Target, a DUF1653 domain-containing protein from Adhaeribacter: MTLYNFNKGSHQERTILIGQHGTFLADRPGNQYRVCLYHMGEFYAEAYYQVKNNRLELVRGFKNQEFLEPYLDKIILPDIC

Starting binder, a 71-residue helical minibinder: SKEEKRILKILYLYFKAIDKKLGEKDFKSQLKKFFKLSKEEREKIFKKLFKDISPEYVEKVLKKAYEKLNQ

The predicted pose of the binder on its target:
């Protein structure tokens, strides 16, 4: 499955695809949302859940590693650097 | 350095993505498995993960980290 085909899908289709293909990597807060990051093979996906009611409001895919930056601060590595 | 930590954290996420059993598992064991791959296979992965960083530099960072974990 490609990023192009993922992004052409509806909200419902993207939600189903994350359930079928996604591997959870991390989450972060974001302005009244809990944002969950998934690995989708050749790309990543973010799922935005409203904190208020835990409803999934937005799903988006991306390939650019710059969008991973918000998740990196919470990763704790062994004493190796 | 901050850049070395960034490289290692992105690799942590990659290991987590390819090994469902990893979870909060030992990063050291995944590095050990990773170095069993050929140099060519490791460089292919580095090119997918790091578009603007040379594979040679990424390899250097990983080897340094792995050596420190083995002490």
């Amino acid at each position: 499955m490609t990023l192009y085909n993922f992004n052409k899908g509806s909200h419902q289709e993207r939600t189903i695809l994350i359930g079928q293909h996604g591997t959870f990597l991390a989450d972060r807060p974001g302005n009244q949302y809990r944002v969950c990051l998934y690995h989708m093979g050749e790309f990543y996906a973010e799922a935005y859940y409203q904190v208020k009611n835990n409803r999934l409001e937005l799903v988006r895919g991306f390939k650019n590693q710059e969008f991973l930056e918000p998740y990196l601060d919470k990763i704790i590595l062994p004493d190796i650097c | 350095s901050k850049e070395e930590k960034r490289i290692l954290k992105i690799l942590y996420l990659y290991f987590k993505a390819i090994d469902k059993k990893l979870g909060e598992k030992d990063f050291k064991s995944q590095l050990k498995k990773f170095f069993k791959l050929s140099k060519e296979e490791r460089e292919k992965i580095f090119k997918k993960l790091f578009k603007d960083i040379s594979p040679e530099y990424v390899e250097k960072v990983l080897k340094k980290a792995y050596e420190k974990l083995n002490q």

The site on the target combined a strand surface (Leu25, His39), helical residues (Gln65, Glu69, Leu72) and a largely hydrophobic C-terminal loop (Ile75, Leu77, Pro78, Ile80, Cys81). Binder helix 1 ran across all of these, with support from binder Phe27 in helix 2, Leu49 in helix 3 and the end of helix 4. All structures and effects on binding described here were computed and have not been tested experimentally. Each round mutated the parent, meaning the best binder up to that point.

## Round 1: K9L, L13I

Binder Lys9 hydrogen-bonded to the backbone of target Leu72 and lay against Leu72, Ile75 and Leu77, while binder Leu13 touched target Ile75. The substitutions were predicted to reduce affinity sharply. No reliable bound structure emerged. Leucine cannot supply lysine's side-chain hydrogen bond, a plausible cause, though the branching of Ile13 may also have mattered.

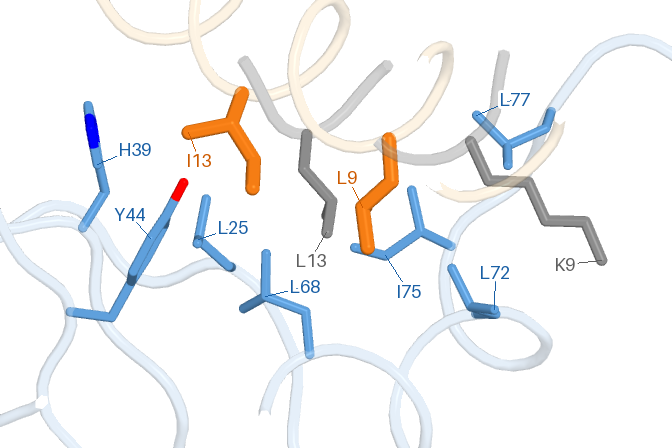
K9L and L13I near target Leu72, Ile75 and Leu77, with old side chains gray, new ones orange and target residues blue. Only one of the repeated predictions is pictured each time, with dashes for its possible hydrogen bonds; the text follows the consensus of the predictions, so the two can differ.

## Round 2: K60I, K68I

In binder helix 4, Lys60 had no lasting contact and Lys68 rested against target Ile80. With these mutations, the binder was expected to bind less tightly. Ile60 stayed off the target and Ile68 only grazed target Asp79. Losing positive charge near that aspartate may have contributed.

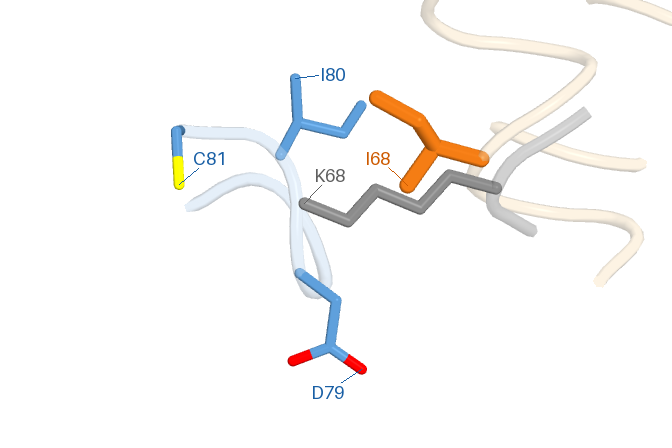
K68I beside target Asp79, Ile80 and Cys81.

## Round 3: K9R, K20R, K68R

Binder Lys9 held the backbone of target Leu72, loop residue Lys20 brushed target Thr23, and Lys68 met target Ile80. The variant showed a predicted loss of affinity. Arg9 kept the old contacts and added a hydrogen bond to the target Ile75 backbone, Arg20 remained peripheral, and Arg68 still met Ile80. These contacts did not explain the loss.

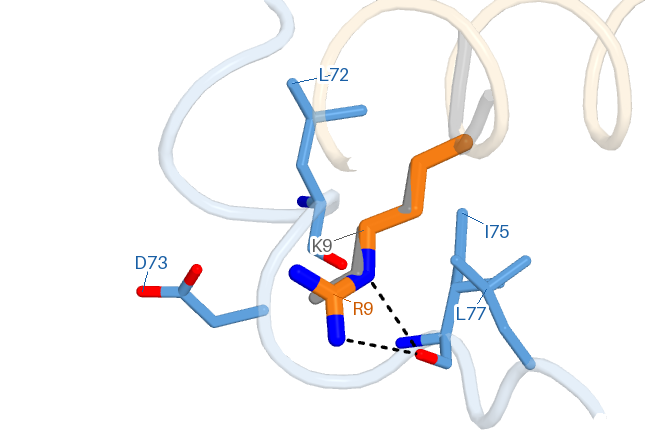
K9R among target Leu72, Asp73, Ile75 and Leu77.

## Round 4: K48M, K68N

Binder Lys48, in helix 3, lightly touched target Glu42 and Gln65, and Lys68 leaned on target Ile80. The variant behaved as a compromised binder in the model. Met48 only skimmed target Gly41, while Asn68 kept Ile80 and hydrogen-bonded to its backbone. Removing positive charges near acidic target residues may have outweighed that bond.

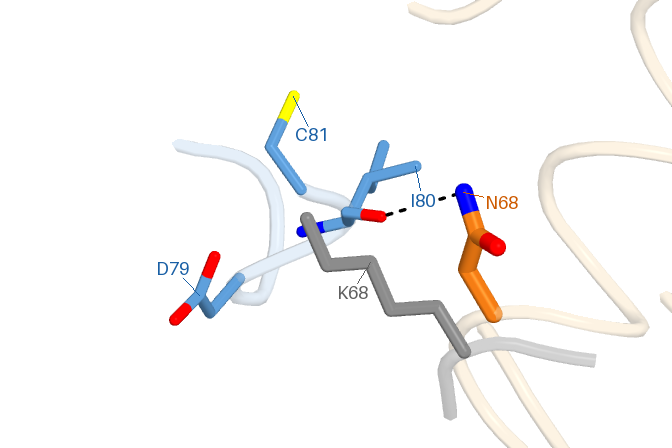
K68N next to target Asp79, Ile80 and Cys81.

## Round 5: Y14E, E24P

Neither binder Tyr14, in helix 1, nor Glu24, at the start of helix 2, had a stable contact with the target. The variant seemed, by prediction, to bind more strongly, and it became the parent. Glu14 hydrogen-bonded to target His39 and Tyr44, and Pro24 settled against target Leu77, although binder Lys16 lost its bond to the target Leu25 backbone. A carboxylate is a good acceptor for those polar rings, and proline suits both a helix start and a hydrophobic neighbor, so either mutation could have helped.

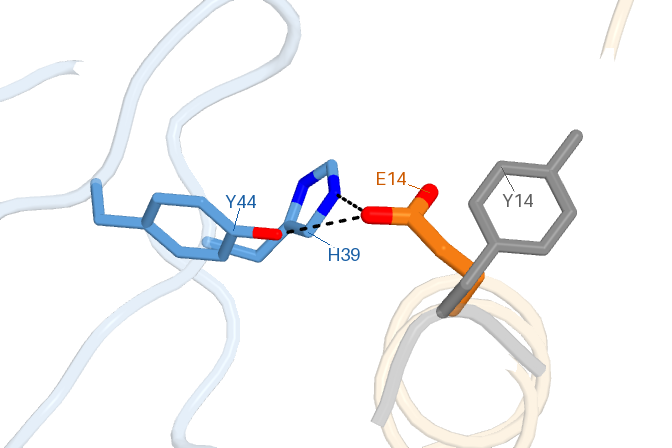
Y14E facing target His39 and Tyr44.

## Round 6: L8M, K16D

In binder helix 1, Leu8 sat against target Ile80 and Lys16 against target Leu25. When these mutations were tried, modeled binding dropped. Met8 made only glancing contact with the target's C-terminal loop, and Asp16 merely brushed target Thr23 and Phe24. Binder Tyr12 and Leu13 also lost contacts with that loop. Aspartate lacks lysine's long aliphatic stem, which probably suited Leu25.

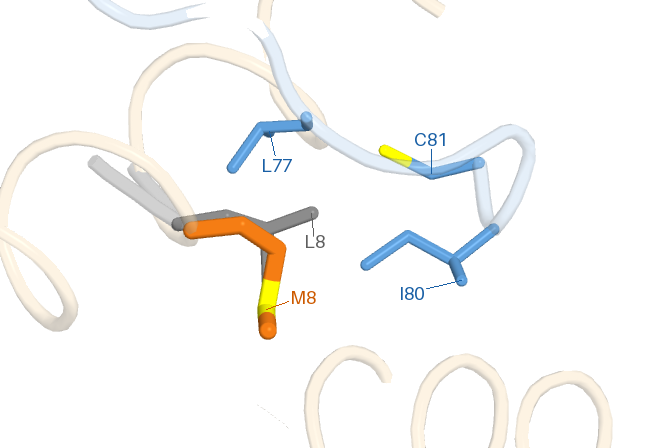
L8M near target Leu77, Ile80 and Cys81.

## Round 7: L13M, K68H

Binder Leu13 lay between target Leu25 and Ile75, while Lys68 now just grazed target Asp79 and Ile80. The substitutions were predicted to reduce affinity greatly. Met13 kept its partners and added target Leu72, and His68 hydrogen-bonded to the target Asp79 backbone. The contacts offered no explanation for so large a loss.

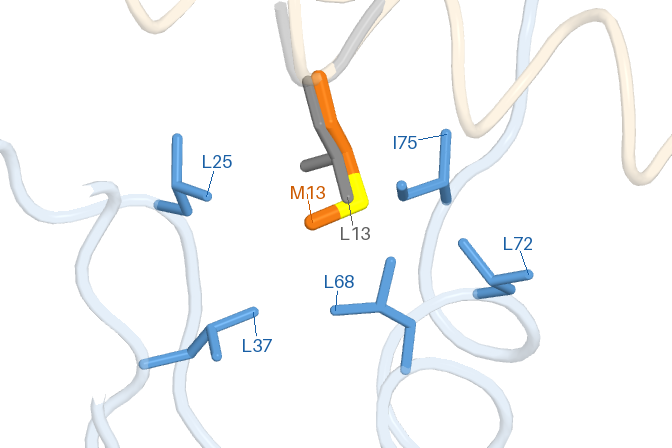
L13M surrounded by target Leu25, Leu72 and Ile75.

## Round 8: K20L, F27S

Binder Lys20 was in slight contact with target Thr23, and Phe27 covered target Leu77 and Ile80. With this pair, the binder was expected to bind much less tightly. Leu20 sat more firmly on Thr23, but Ser27 only skimmed target Pro78. A small polar side chain probably could not replace the ring's hydrophobic cover.

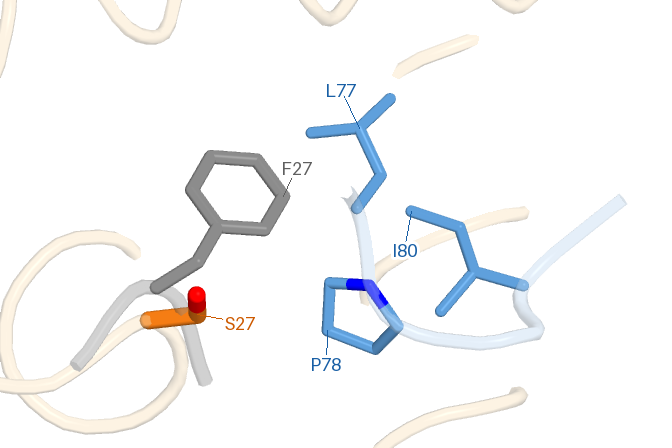
F27S beside target Leu77, Pro78 and Ile80.

## Round 9: I10D, Y12M, L69R

Binder Ile10 touched target Leu72, Tyr12 lay on target Ile75 and Leu77, and Leu69 met target Asp79 and Ile80. The result was a large predicted affinity loss. The complex could not be modeled with confidence. Placing charges against hydrophobic residues and removing an aromatic ring were both plausible causes.

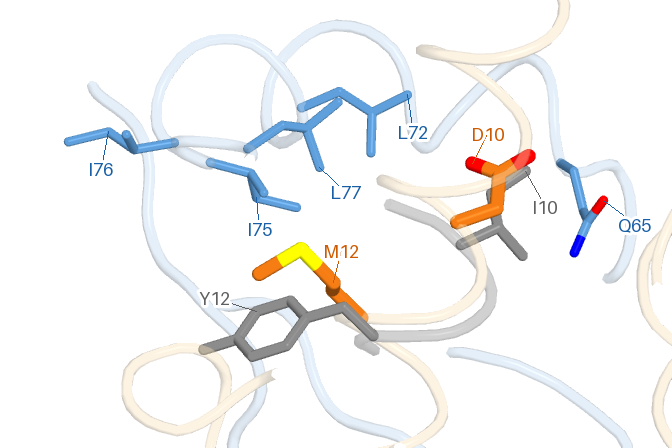
Y12M and I10D near target Leu72, Ile75 and Leu77.

## Round 10: D52N, I53F

Binder Asp52 and Ile53, in the loop after helix 3, had no persistent target contacts. The variant behaved as an improved binder in the model and became the parent. Asn52 and Phe53 also stayed off the target, but binder Leu13 gained contact with target Leu72. Any benefit was probably indirect, perhaps through the binder's own packing.

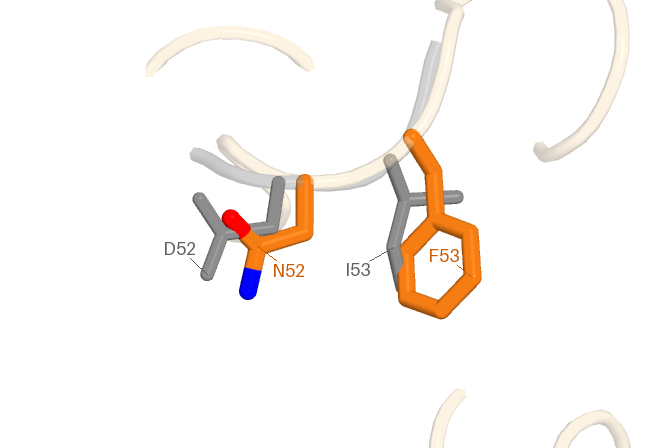
D52N and I53F, with no target residue close enough to draw.

## Round 11: E4M, D19N, Y66E

Binder Glu4 in helix 1, Asp19 in the following loop and Tyr66 in helix 4 all lacked stable target contacts. The prediction suggested that this variant bound more strongly, and it was carried forward. Met4 lightly touched target Ile80, while Asn19 and Glu66 stayed clear. Methionine suits a hydrophobic edge, but so faint a contact hardly explained the gain.

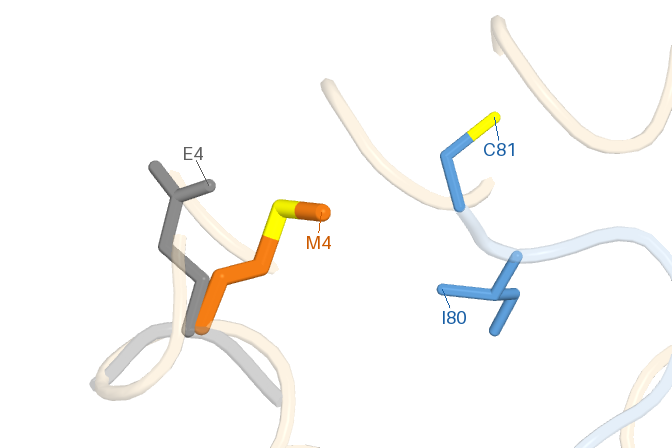
E4M near target Ile80 and Cys81.

## Round 12: K33E, L49I, Y57K

The backbone of binder Leu49 hydrogen-bonded to target Gln65, whereas Lys33 and Tyr57 made no lasting contact. With these tried together, binding dropped steeply, per the model. Ile49 kept the bond and the other new residues stayed off the target, yet binder Lys5 and Leu8 lost target Cys81 and Ile80, respectively. Altered packing within the binder may have shifted helix 1.

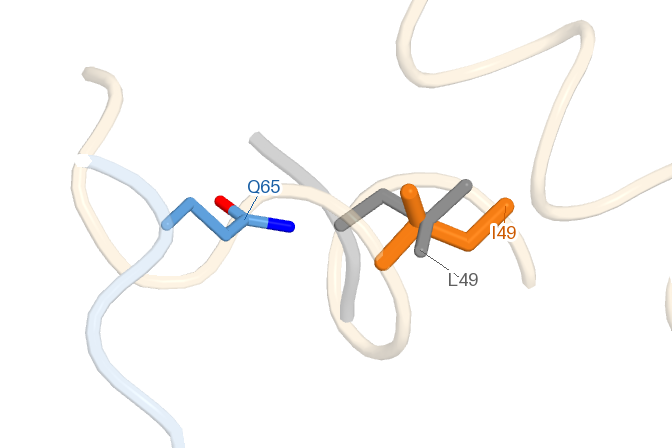
L49I next to target Gln65.

## Round 13: A17K, F27L

Binder Ala17 sat against target His39, and Phe27 against target Leu77 and Ile80. The substitutions reduced predicted affinity. Lys17 still met His39, but Leu27 only brushed target Leu77 and Pro78, and several helix 1 contacts rearranged. As with serine earlier, the smaller residue at 27 seemed unable to span the patch, although Lys17 may have shared the blame.

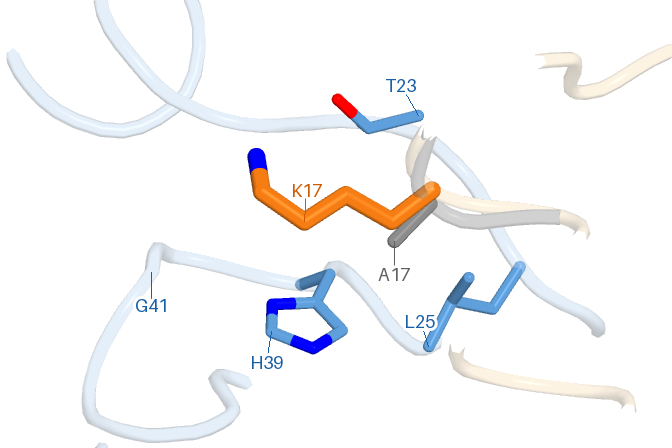
A17K near target Thr23, Leu25 and His39.

## Round 14: E14F, P24E, K64R

Binder Glu14 hydrogen-bonded to target His39 and Tyr44, Pro24 touched target Leu77, and Lys64 had no regular partner. With these mutations, the binder was expected to bind far less tightly. Phe14 made no stable contact, Glu24 only grazed target Lys74 and Ile76, and Arg64 skimmed target Ile80. Both direct interactions gained in round 5 were gone, which probably accounted for the loss.

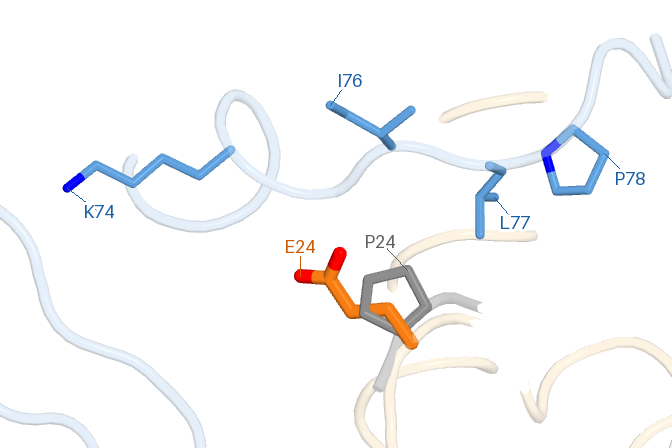
P24E beside target Lys74, Ile76, Leu77 and Pro78.

## Round 15: A17L, K25I

Binder Ala17 lay against target His39, and Lys25, in helix 2, brushed target Pro78. The variant gave a predicted loss of affinity. Leu17 reached target Thr23 and Leu25 as well as His39, while Ile25 lost touch with the target. Binder Glu14 lost its hydrogen bond to His39, and binder Leu13 its contact with target Leu25, suggesting that bulk at 17 crowded its neighbors.

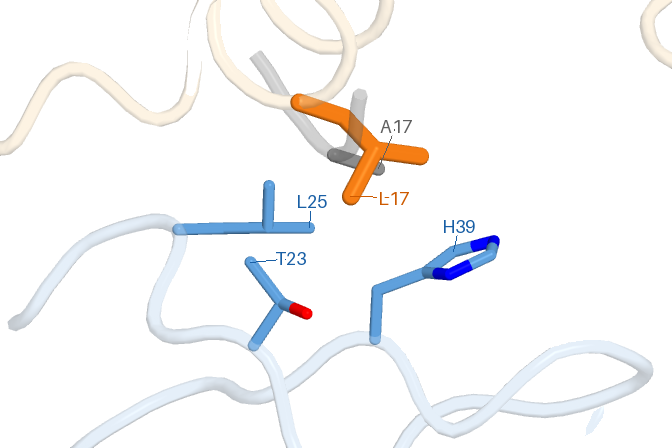
A17L against target Thr23, Leu25 and His39.

## Round 16: N19D, G23K, K48Q

Binder loop residues Asn19 and Gly23 had no stable target contacts, while Lys48 by now formed a salt bridge with target Glu42. The variant behaved as a severely compromised binder in the model. None of the new residues held the target, and binder Glu14 no longer lay as snugly on target His39. Neutral glutamine could not keep the salt bridge, and losing glycine may also have strained the loop.

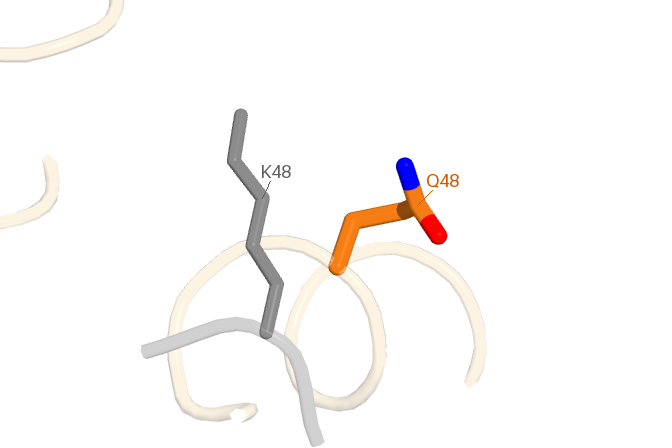
K48Q with the old binder laid onto the new pose and no target residue close enough to draw.

## Round 17: K21N, K33E

Neither binder Lys21, in the first loop, nor Lys33, in helix 2, engaged the target. The variant seemed, by prediction, to bind about as strongly as the parent, which was retained. Both new residues stayed off the interface. This suggested that K33E was not the main cause of the loss in round 12.

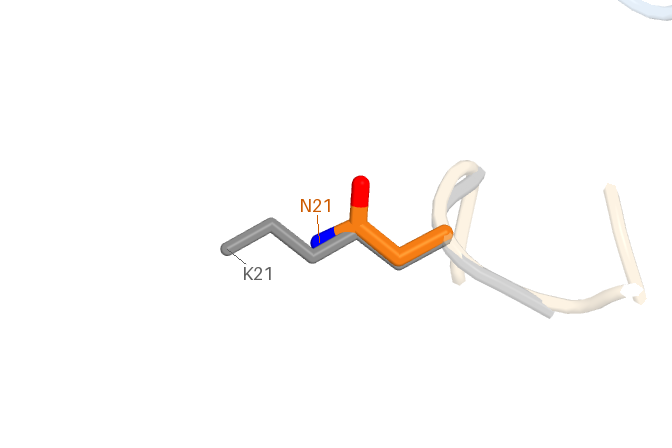
K21N, with no target residue near enough to show.

## Round 18: Y12K, K25P, L69V

Binder Tyr12 covered target Ile75 and Leu77, Lys25 grazed target Pro78, and Leu69 met target Asp79 and Ile80. When these were tried, modeled binding fell sharply. No dependable pose was found, as in round 9, which also replaced Tyr12 and Leu69. Lost hydrophobic cover of the target loop was a likely reason, though proline may also have disturbed helix 2.

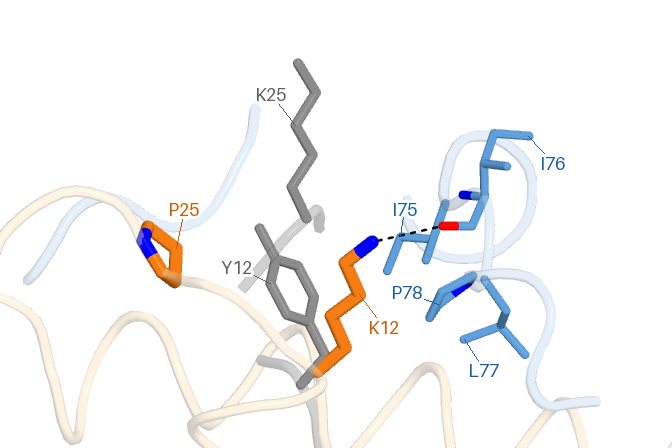
Y12K and K25P near target Ile75, Ile76, Leu77 and Pro78.

## Round 19: E14N, D26P

Binder Glu14 bridged target His39 and Tyr44, while Asp26, in helix 2, had no lasting contact. The substitutions were predicted to reduce affinity greatly. Asn14 bonded to Tyr44 but not His39, Pro26 stayed off the target, and binder Tyr12 and Leu13 lost target Leu77 and Ile75, respectively. The shorter, neutral asparagine apparently could not serve both rings, and Pro26 may have distorted its helix.

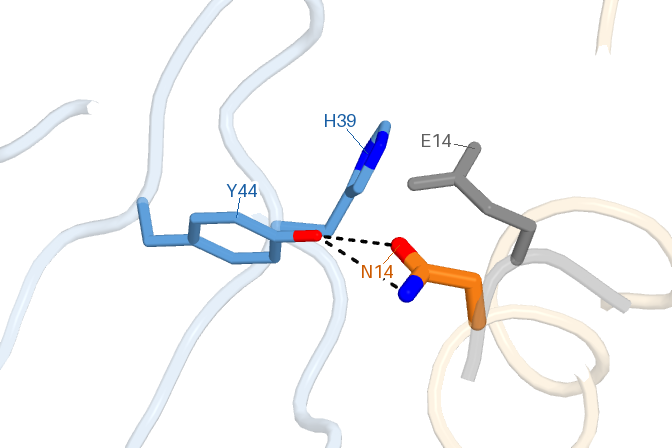
E14N facing target His39 and Tyr44.

## The resulting design

The best design came from round 11 and carried E4M, Y14E, D19N, E24P, D52N, I53F and Y66E. It was predicted to bind far better than the starting binder, with a confidently modeled interface.

Final sequence: SKEMKRILKILYLEFKAINKKLGPKDFKSQLKKFFKLSKEEREKIFKKLFKNFSPEYVEKVLKKAEEKLNQ

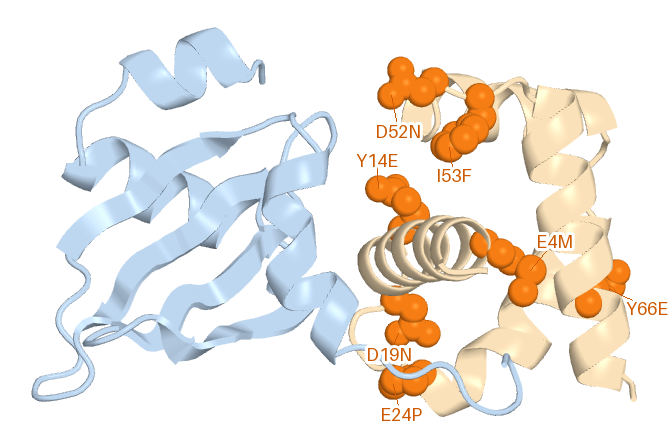
The final complex, with the target pale blue, the binder pale orange and side chains that differ from the start as orange spheres.

The predictions favored hydrophobic cover for target Leu72 and the C-terminal loop, supplied by binder Leu8, Ile10, Leu13, Pro24 and Leu69 and the rings of Tyr12 and Phe27. Around this they favored well-placed polar groups: binder Lys9 for the backbone of target Leu72 and Ile75, Glu14 for target His39 and Tyr44, and Lys48 for target Glu42. Binder Arg6 also paired with target Glu69, though it was never varied. On the target's strand surface, the favored residues were a small alanine at binder position 17 and a long-stemmed lysine at 16.

Because mutations always came in groups, these preferences remain inferences. The predictions argued against shrinking or charging the hydrophobic contacts, enlarging residue 17, or placing proline at binder positions 25 or 26. Every variant that replaced binder Lys9, Leu13 or Lys68 also fared worse in the models, even when it added contacts.